# Reshaping an Antibody Interface on an Ig-like Domain

The target is an Ig-like domain-containing protein from Nonomuraea, possibly one domain of a longer chain.

Target sequence: MVGWCIAVLGAAMLAAPSTQAAGGYICVTGEFSQGRVSAENCAGNGLRDVTVIIWYGDAGTYTCRNATFYPLASHLEATGCAV

Starting antibody Fv, heavy chain (H:) and light chain (L:), each numbered sequentially along the chain shown: VH: QVQLVQSGAEVKKPGSSVKVSCKASGGTFGIYPVSWVRQAPGQGLEWMGWIIAILGITNYAQKFQGRVIITADESSNTAYMELNSLKSEDTAVYYCAKPRERVRDDSDSPPPFLMDIWGQGTMVTVSS VL: DIVLTQTPLSLPVSLGDQASISCRSSQSLLRFDGLIQLHWYLQKPGQSPKLLIYKASNRASGVPDRFSGSGSGTDFTLKISRVEAEDLGVYFCSQLGKGLGTTFGAGTKLELK

Predicted starting complex, target first:
Amino acid sequence: MVGWCIAVLGAAMLAAPSTQAAGGYICVTGEFSQGRVSAENCAGNGLRDVTVIIWYGDAGTYTCRNATFYPLASHLEATGCAV
Amino acid sequence: QVQLVQSGAEVKKPGSSVKVSCKASGGTFGIYPVSWVRQAPGQGLEWMGWIIAILGITNYAQKFQGRVIITADESSNTAYMELNSLKSEDTAVYYCAKPRERVRDDSDSPPPFLMDIWGQGTMVTVSS
Amino acid sequence: DIVLTQTPLSLPVSLGDQASISCRSSQSLLRFDGLIQLHWYLQKPGQSPKLLIYKASNRASGVPDRFSGSGSGTDFTLKISRVEAEDLGVYFCSQLGKGLGTTFGAGTKLELK
Repeated sequence: MVGWCIAVLGAAMLAAPSTQAAGGYICVTGEFSQGRVSAENCAGNGLRDVTVIIWYGDAGTYTCRNATFYPLASHLEATGCAV
Repeated sequence: QVQLVQSGAEVKKPGSSVKVSCKASGGTFGIYPVSWVRQAPGQGLEWMGWIIAILGITNYAQKFQGRVIITADESSNTAYMELNSLKSEDTAVYYCAKPRERVRDDSDSPPPFLMDIWGQGTMVTVSS
Repeated sequence: DIVLTQTPLSLPVSLGDQASISCRSSQSLLRFDGLIQLHWYLQKPGQSPKLLIYKASNRASGVPDRFSGSGSGTDFTLKISRVEAEDLGVYFCSQLGKGLGTTFGAGTKLELK
């Protein structure tokens, strides 16, 4: 997927029924345990069905069903995550 | 290996817009952010924002919020920075930059968002 | 916003001199995980900036060992043990904030006396 259009999927926010668009986060560090991601120094958006990229720590790309982003702390808590 | 090649110099009138391109040659942007930085003549560096194309997210410096639009086109490996409502103080060289791809173990990897590979710069002159 | 203050703004040297450039951050750059997102760039006349030092003290690929970076918290230093002609130009420090935005110092011009 490209920019917004830029995701090739065509700025294709999947037909999620909610007001939530598919989104993603990139985080400098993070931990993954038991389907949960707790990550720091993050930027991004989205509340459901998000992609989370962690650079250090439990580095990897995760797909998560739910995400809560704390913008003042740049902190992400995500659940329903799988590698 | 990746090189960033930018579009040519532009002369613009106040109130108009400019769109500068930044093409990745010898690779793709991948998961890496592409940042935009400008430098007015004789002045320092000023970060404008970045885009992570594969995630479809952008981040803009507060100073440029509302005037800058950063986009990318994965099919052409090209990122764009558009600056609207140009003023004479927008006269500057505009650079794109990205982190280097990881080639070594994680302990030596540069952090994400590090501006390691730079384009050659695009001079934008805004004059009446 | 985090402000980076570089000193001096102009540093006249003779070739072979030691040089020391300071970057002071308005807030600590030390993260809870120990990472320090303070970086140094050199911009030679007519060129794009080039990365010299990342994470306060790591030399980028191809950077000679006469360059060294140090510091933590709020006070950071770039040192050049013996200045060569190719080292002349403007040095910028930069930092990556919690919101993943970048700020730069104003620059230090390293120039011949």

Every structure and every binding outcome described here was computed with a predictive model; none was measured.

## The first light-chain loop

The first variant carries L:G34F, a substitution in CDR-L1, and it is predicted to boost binding. In the starting antibody, L:G34 has no side chain and makes no lasting contact with the target. The new phenylalanine rests against target T29 and Y56. The side chain of L:R31 loses its hydrogen bond to target N41 in the same model, so the gain comes with a cost nearby. A likely reason for the net benefit is the added aromatic surface, which covers part of the target that glycine leaves bare. L:F34 is kept, and this variant becomes the parent.

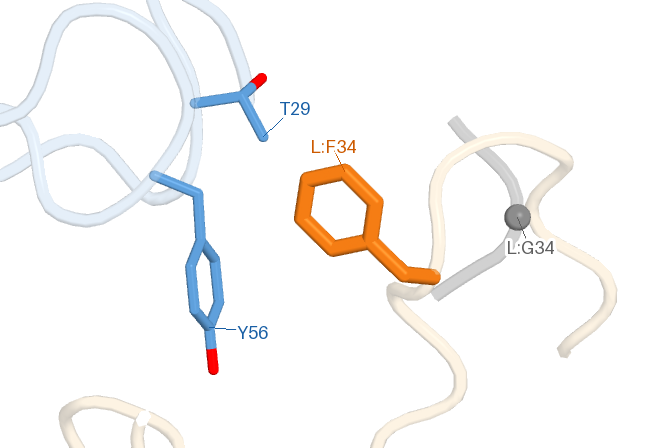
L:G34F beside target T29 and Y56, with the old side chain in gray, the new one in orange, the target in blue, and the old binder laid onto the new pose. In every panel, a dashed line is a polar contact in that particular model; a bond that most other predictions lack is treated as absent in the text.

## Heavy-chain loops and CDR-L3

The next variant joins H:I57N in CDR-H2 to H:P111R in CDR-H3, and the pair is computed to be strongly unfavorable. In the parent, H:I57 lies against target G24 and G44, while H:P111 only grazes W55 and Y56. Asparagine keeps its place beside G24 and its side chain bonds to the backbone there, but contact with G44 is gone. H:R111 finds no lasting partner. Elsewhere, H:P110 loses a backbone hydrogen bond to W55, and new contacts from H:I31, H:P33 and H:W50 do not make up the difference. Replacing two nonpolar side chains with polar or charged ones probably hurts, but the pair cannot show which matters more. Both substitutions are dropped.

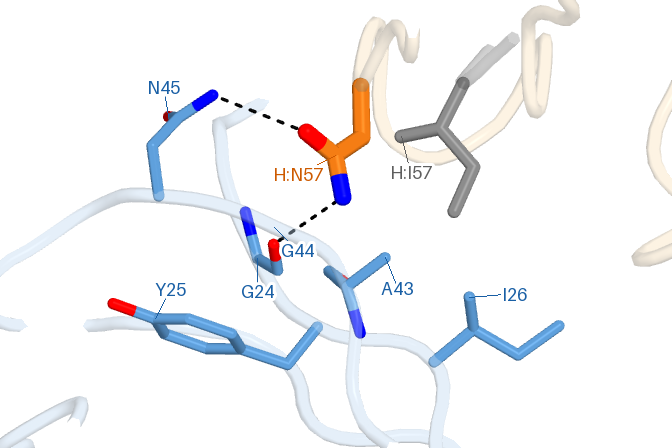
H:I57N beside target G24, Y25, I26, A43, G44 and N45.

With L:K98L, in CDR-L3, the modelled interaction gets stronger. L:K98 sits against target A73 and S74, and its backbone bonds to S74. L:L98 keeps that backbone bond and still touches S74, though it no longer reaches A73. The contact list is therefore slightly shorter, not longer. One plausible reading is that an uncharged, nonpolar side chain is easier to bury here than lysine, provided the backbone bond survives. L:L98 joins L:F34 in the new parent.

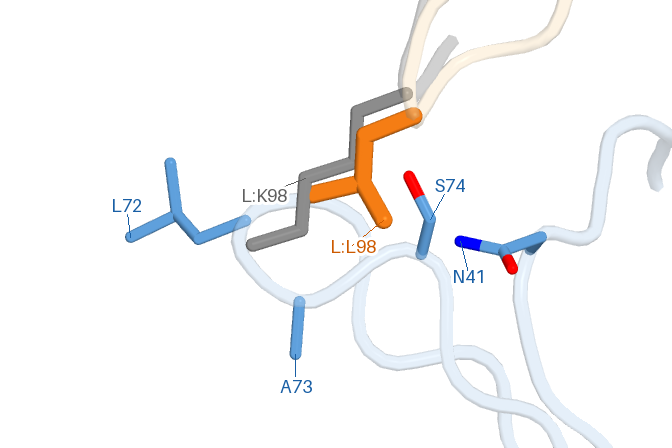
L:K98L beside target N41, L72, A73 and S74.

## CDR-H1, CDR-H2 and the middle of CDR-L1

H:Y32A, in CDR-H1, is predicted to leave binding about where it was. H:Y32 lies against target W55, and alanine merely grazes it. The model offsets this with new contacts elsewhere: H:W50 reaches I26, the backbone of H:P110 bonds to Y56, and the backbone of L:L98 bonds to N41. H:I57 loses its contact with G44. The tyrosine ring's contact with W55 thus seems to be dispensable in this setting. With no gain to keep, the parent retains H:Y32.

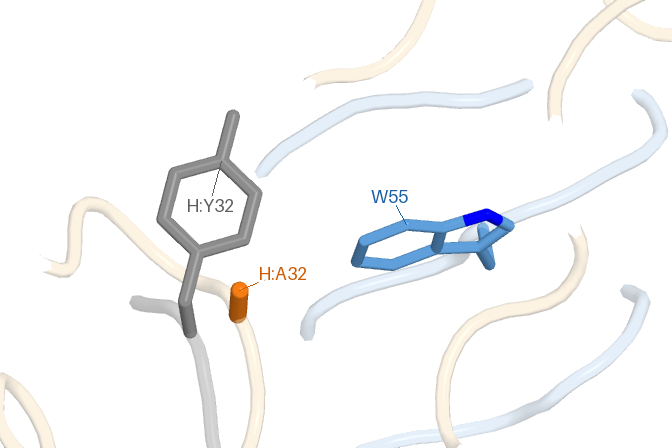
H:Y32A beside target W55.

H:I57N now stands alone, on a parent that carries L:F34 and L:L98, and it is computed to be unfavorable. Isoleucine touches target G24, Y25 and G44. Asparagine touches only G24, although its side chain also bonds to the backbone of that residue. The hydrogen bond apparently does not repay the lost nonpolar contact. The drop is smaller than the one seen when H:P111R came along, which hints that the arginine added to the damage, though the two parents differ. H:I57 stays.

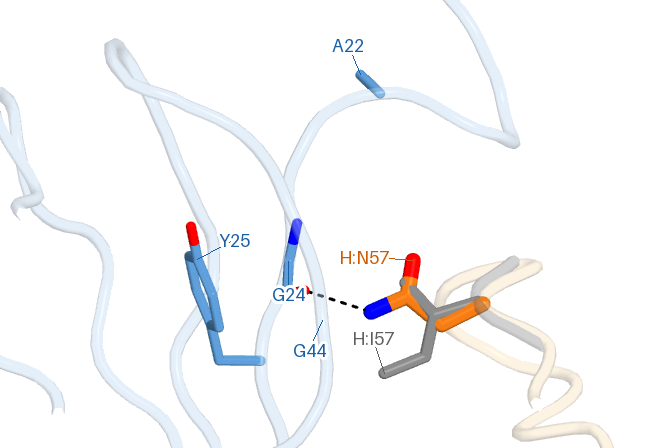
H:I57N beside target A22, G24, Y25 and G44, with the old binder laid onto the new pose.

L:D33E, in CDR-L1, is predicted to make little difference to binding. Neither the parent's aspartate nor the new glutamate has a lasting contact with the target. The only recorded change is distant, where H:I57 loses its contact with G44. Both side chains are acidic and differ by little more than length, so a flat result is unsurprising at a position that does not engage the target. L:D33 is retained.

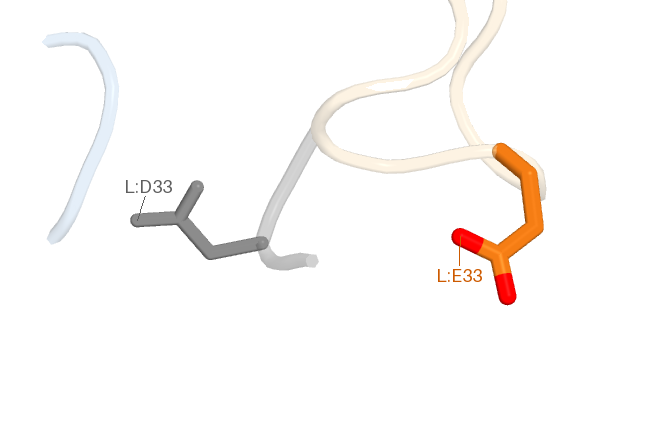
L:D33E, with the old binder laid onto the new pose and no target residue close enough to be drawn.

## The third loops of both chains

H:E101Q/L:G99Q changes CDR-H3 and CDR-L3 together, and predicted binding is greatly diminished. In the parent, H:E101 has no lasting target contact, and L:G99 only brushes A43 and S74. For the variant, the model cannot settle on a reliable placement of the antibody, so there are no new contacts to interpret. A bulkier side chain at L:99, close to the target surface, may be hard to fit, but the pair leaves the blame undivided. Neither glutamine is carried forward.

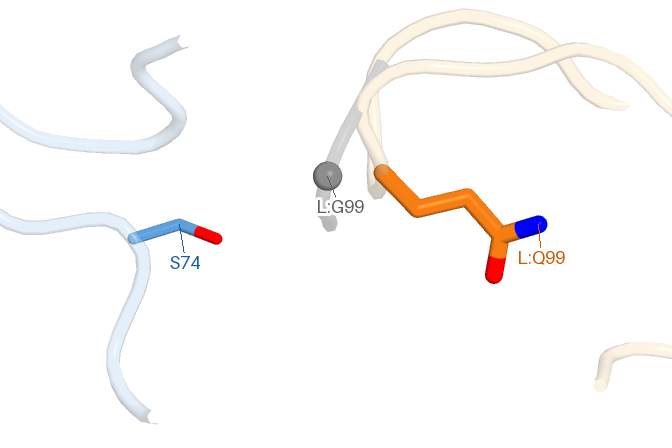
L:G99Q beside target S74, with the variant laid onto the earlier design's pose.

H:D105E, in CDR-H3, is computed to be neutral. Aspartate and glutamate alike only skim target A59. The model adds a contact from L:F34 to T29 and a backbone hydrogen bond from L:L98 to N41, yet the predicted outcome does not move. The substitution keeps the negative charge and adds only a little length, which fits the lack of effect. The parent keeps H:D105.

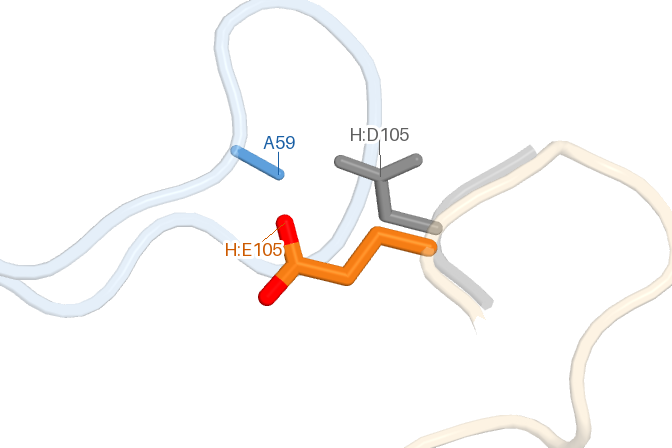
H:D105E beside target A59.

## CDR-L1 and CDR-L3 side by side

L:Q37M, in CDR-L1, is predicted to diminish binding severely. L:Q37 barely meets target V28, and methionine has no lasting contact, so the direct change is small. The larger change is in the whole pose, which shifts. H:W50 leaves A43, H:L55 leaves I53, and the side chain of H:R102 loses its hydrogen bond to the backbone of W55. H:P33 gains W55 in exchange. The lost contacts fit the weaker prediction, but they do not explain why this substitution should move the antibody. L:Q37 remains.

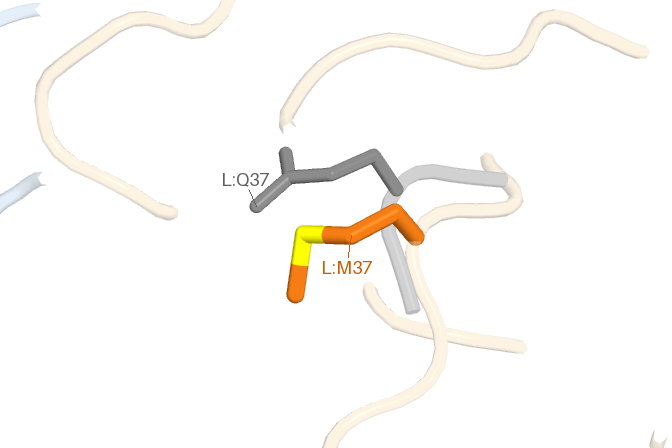
L:Q37M, with the old binder laid onto the new pose and no target residue close enough to be drawn.

In H:S107P/L:L98V, one substitution falls in CDR-H3 and the other in CDR-L3, and the modelled interaction gets much weaker. L:L98 touches target S74 and bonds to it through its backbone; L:V98 does neither. H:S107 grazes Y56, and proline loses even that. H:P112 gains contact with Y56, while H:P110 gives up its backbone bond to W55. Valine's shorter side chain may be part of the problem, but its effect cannot be separated from that of the proline. The parent is unchanged.

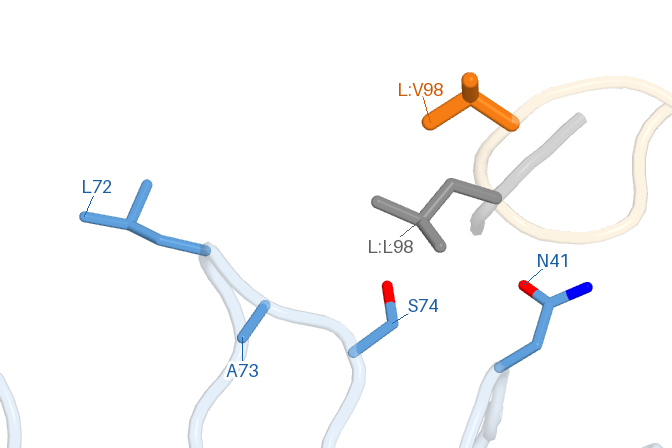
L:L98V beside target N41, L72, A73 and S74.

L:L98G/L:L100Y, both in CDR-L3, is computed to be highly unfavorable. Glycine at L:98 loses the contact with target S74 and the backbone bond to it. At L:100, leucine touches N41, C42 and A43. Tyrosine instead meets V28 and A43, and its side chain bonds to the backbone of N41. On the heavy chain, H:W50 leaves A43 and H:I57 leaves G24 and G44, while H:L55 gains I26. Removing the side chain at L:98 plausibly costs nonpolar contact, but the tyrosine may share the fault. Both leucines stay.

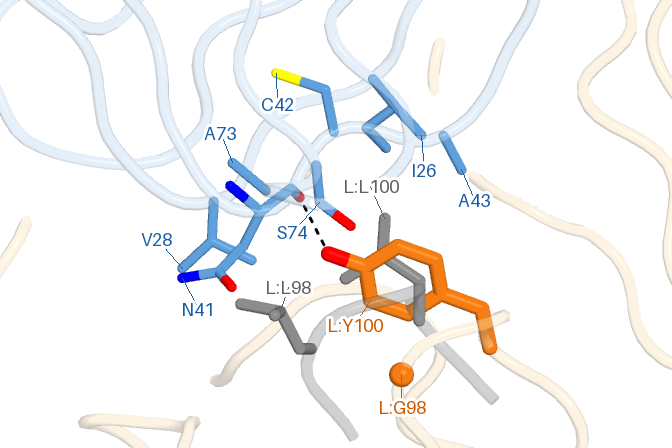
L:L98G and L:L100Y beside target I26, V28, N41, C42, A43, A73 and S74.

## CDR-H3 near the tyrosine

H:P111F is predicted to diminish binding. The parent's proline rests against target Y56, whereas phenylalanine scarcely meets it, despite being larger and aromatic. Other contacts go too: H:L55 leaves G24, H:I57 leaves G44, and the backbone of H:S109 no longer bonds to Y56. The bulkier ring seems to be poorly accommodated here, since it brings no contact to offset those losses. H:P111 stays in the parent.

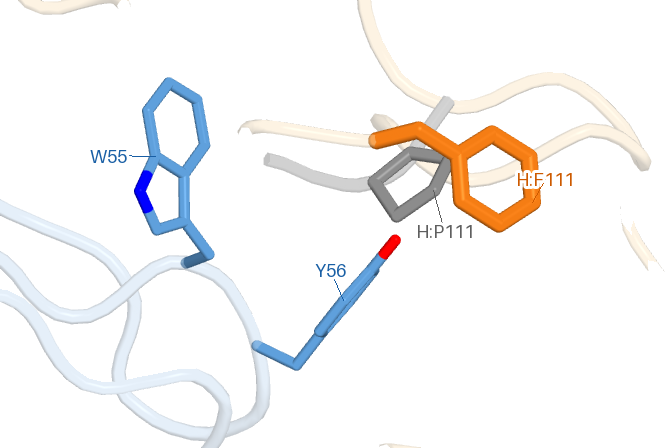
H:P111F beside target W55 and Y56.

## CDR-H2 and its neighbors

H:I52V/L:R31Q pairs a substitution in CDR-H2 with one in CDR-L1, and it is computed to be favorable. H:V52 lies against target I26 just as isoleucine did. At L:31, neither the parent's arginine nor the new glutamine has a lasting target contact. The one recorded gain is a backbone hydrogen bond from L:L98 to N41. These contacts only partly account for the improvement, and the pair does not show which substitution brings it. Both are carried forward, joining L:F34 and L:L98 in the new parent.

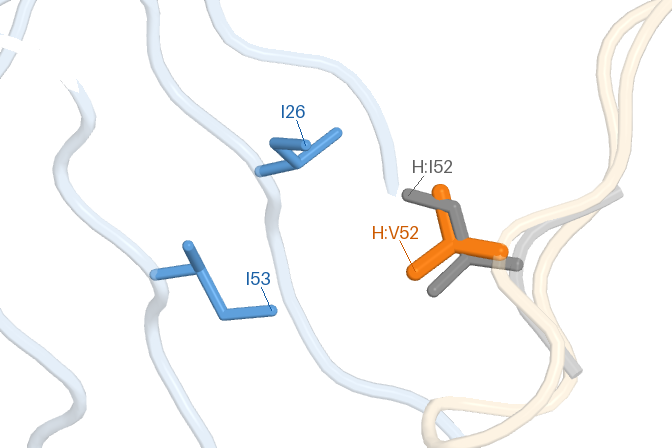
H:I52V beside target I26 and I53.

H:I31G/H:L55Y alters CDR-H1 and CDR-H2 at once, and the modelled interaction becomes far weaker. H:I31 lies against target I53 and W55; glycine only grazes I26 and W55. H:L55 covers G24, Y25, T51 and I53, but tyrosine keeps just T51 and I53. H:D105 also loses A59. The likely cost is nonpolar contact, given up at both positions, though the shares cannot be told apart. The parent keeps H:I31 and H:L55.

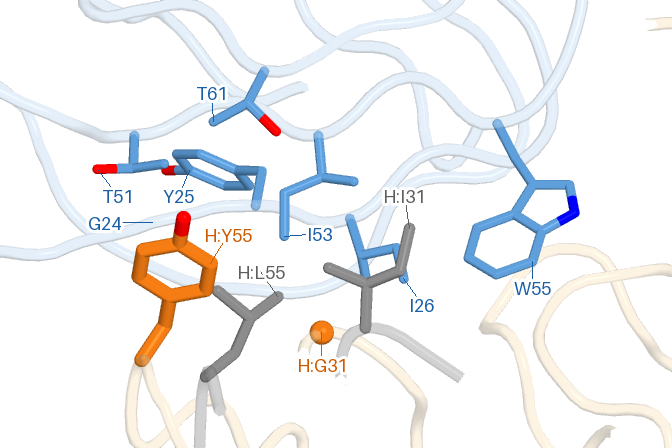
H:I31G and H:L55Y beside target G24, Y25, I26, T51, I53, W55 and T61.

H:V52A is predicted to weaken binding. Valine touches target I26, and alanine has no lasting contact. H:I57 also loses Y25, and the backbone of L:L98 loses its bond to N41. Alanine is probably too small to fill the space beside I26. H:V52 is retained.

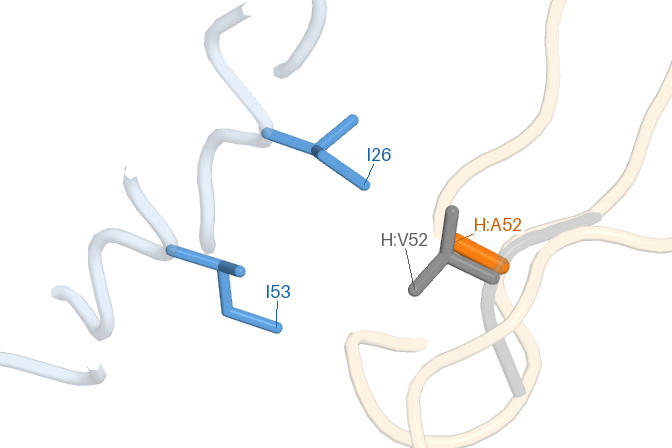
H:V52A beside target I26 and I53.

## What this target wants from a binder

The best design overall is the parent left standing after the last variant. It differs from the starting antibody by L:G34F, L:K98L, H:I52V and L:R31Q, and its predicted binding is far stronger.

Final antibody Fv, heavy and light chains: VH: QVQLVQSGAEVKKPGSSVKVSCKASGGTFGIYPVSWVRQAPGQGLEWMGWIVAILGITNYAQKFQGRVIITADESSNTAYMELNSLKSEDTAVYYCAKPRERVRDDSDSPPPFLMDIWGQGTMVTVSS VL: DIVLTQTPLSLPVSLGDQASISCRSSQSLLQFDFLIQLHWYLQKPGQSPKLLIYKASNRASGVPDRFSGSGSGTDFTLKISRVEAEDLGVYFCSQLGLGLGTTFGAGTKLELK

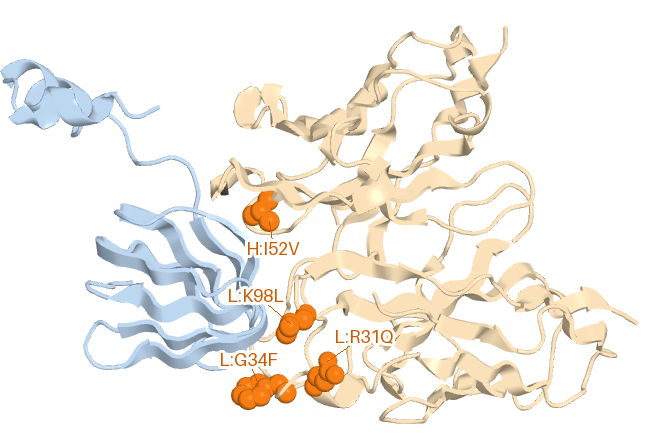
The whole final complex, with the target in pale blue, the binder in pale orange, and the side chains that differ from the start as orange spheres.

The predictions favor a largely nonpolar heavy-chain surface over target G24, Y25, I26, G44, T51 and I53. H:I57 should stay nonpolar, since asparagine loses ground even with a new hydrogen bond. H:52 wants a branched nonpolar side chain: isoleucine and valine both reach I26, while alanine is too small. H:L55 and H:I31 appear to matter through their broad contacts, although they were changed only together.

Around W55 and Y56, they favor proline at H:111 over phenylalanine, and probably over arginine, which was tried only alongside another substitution. Backbone bonds from H:S109 and H:P110 also belong to this region. The aromatic ring at H:Y32 looks optional.

On the light chain, they favor phenylalanine at L:34, against T29, and leucine at L:98, where the backbone also bonds to S74 and N41. Valine and glycine at L:98 fared badly, but each had a partner. L:L100 covers N41, C42 and A43, and tyrosine there remains doubtful for the same reason. Methionine at L:37 is best avoided, even though the contacts do not say why, and glutamine at L:99 is suspect. Small changes that keep the charge at L:33 and H:105 offer little to gain.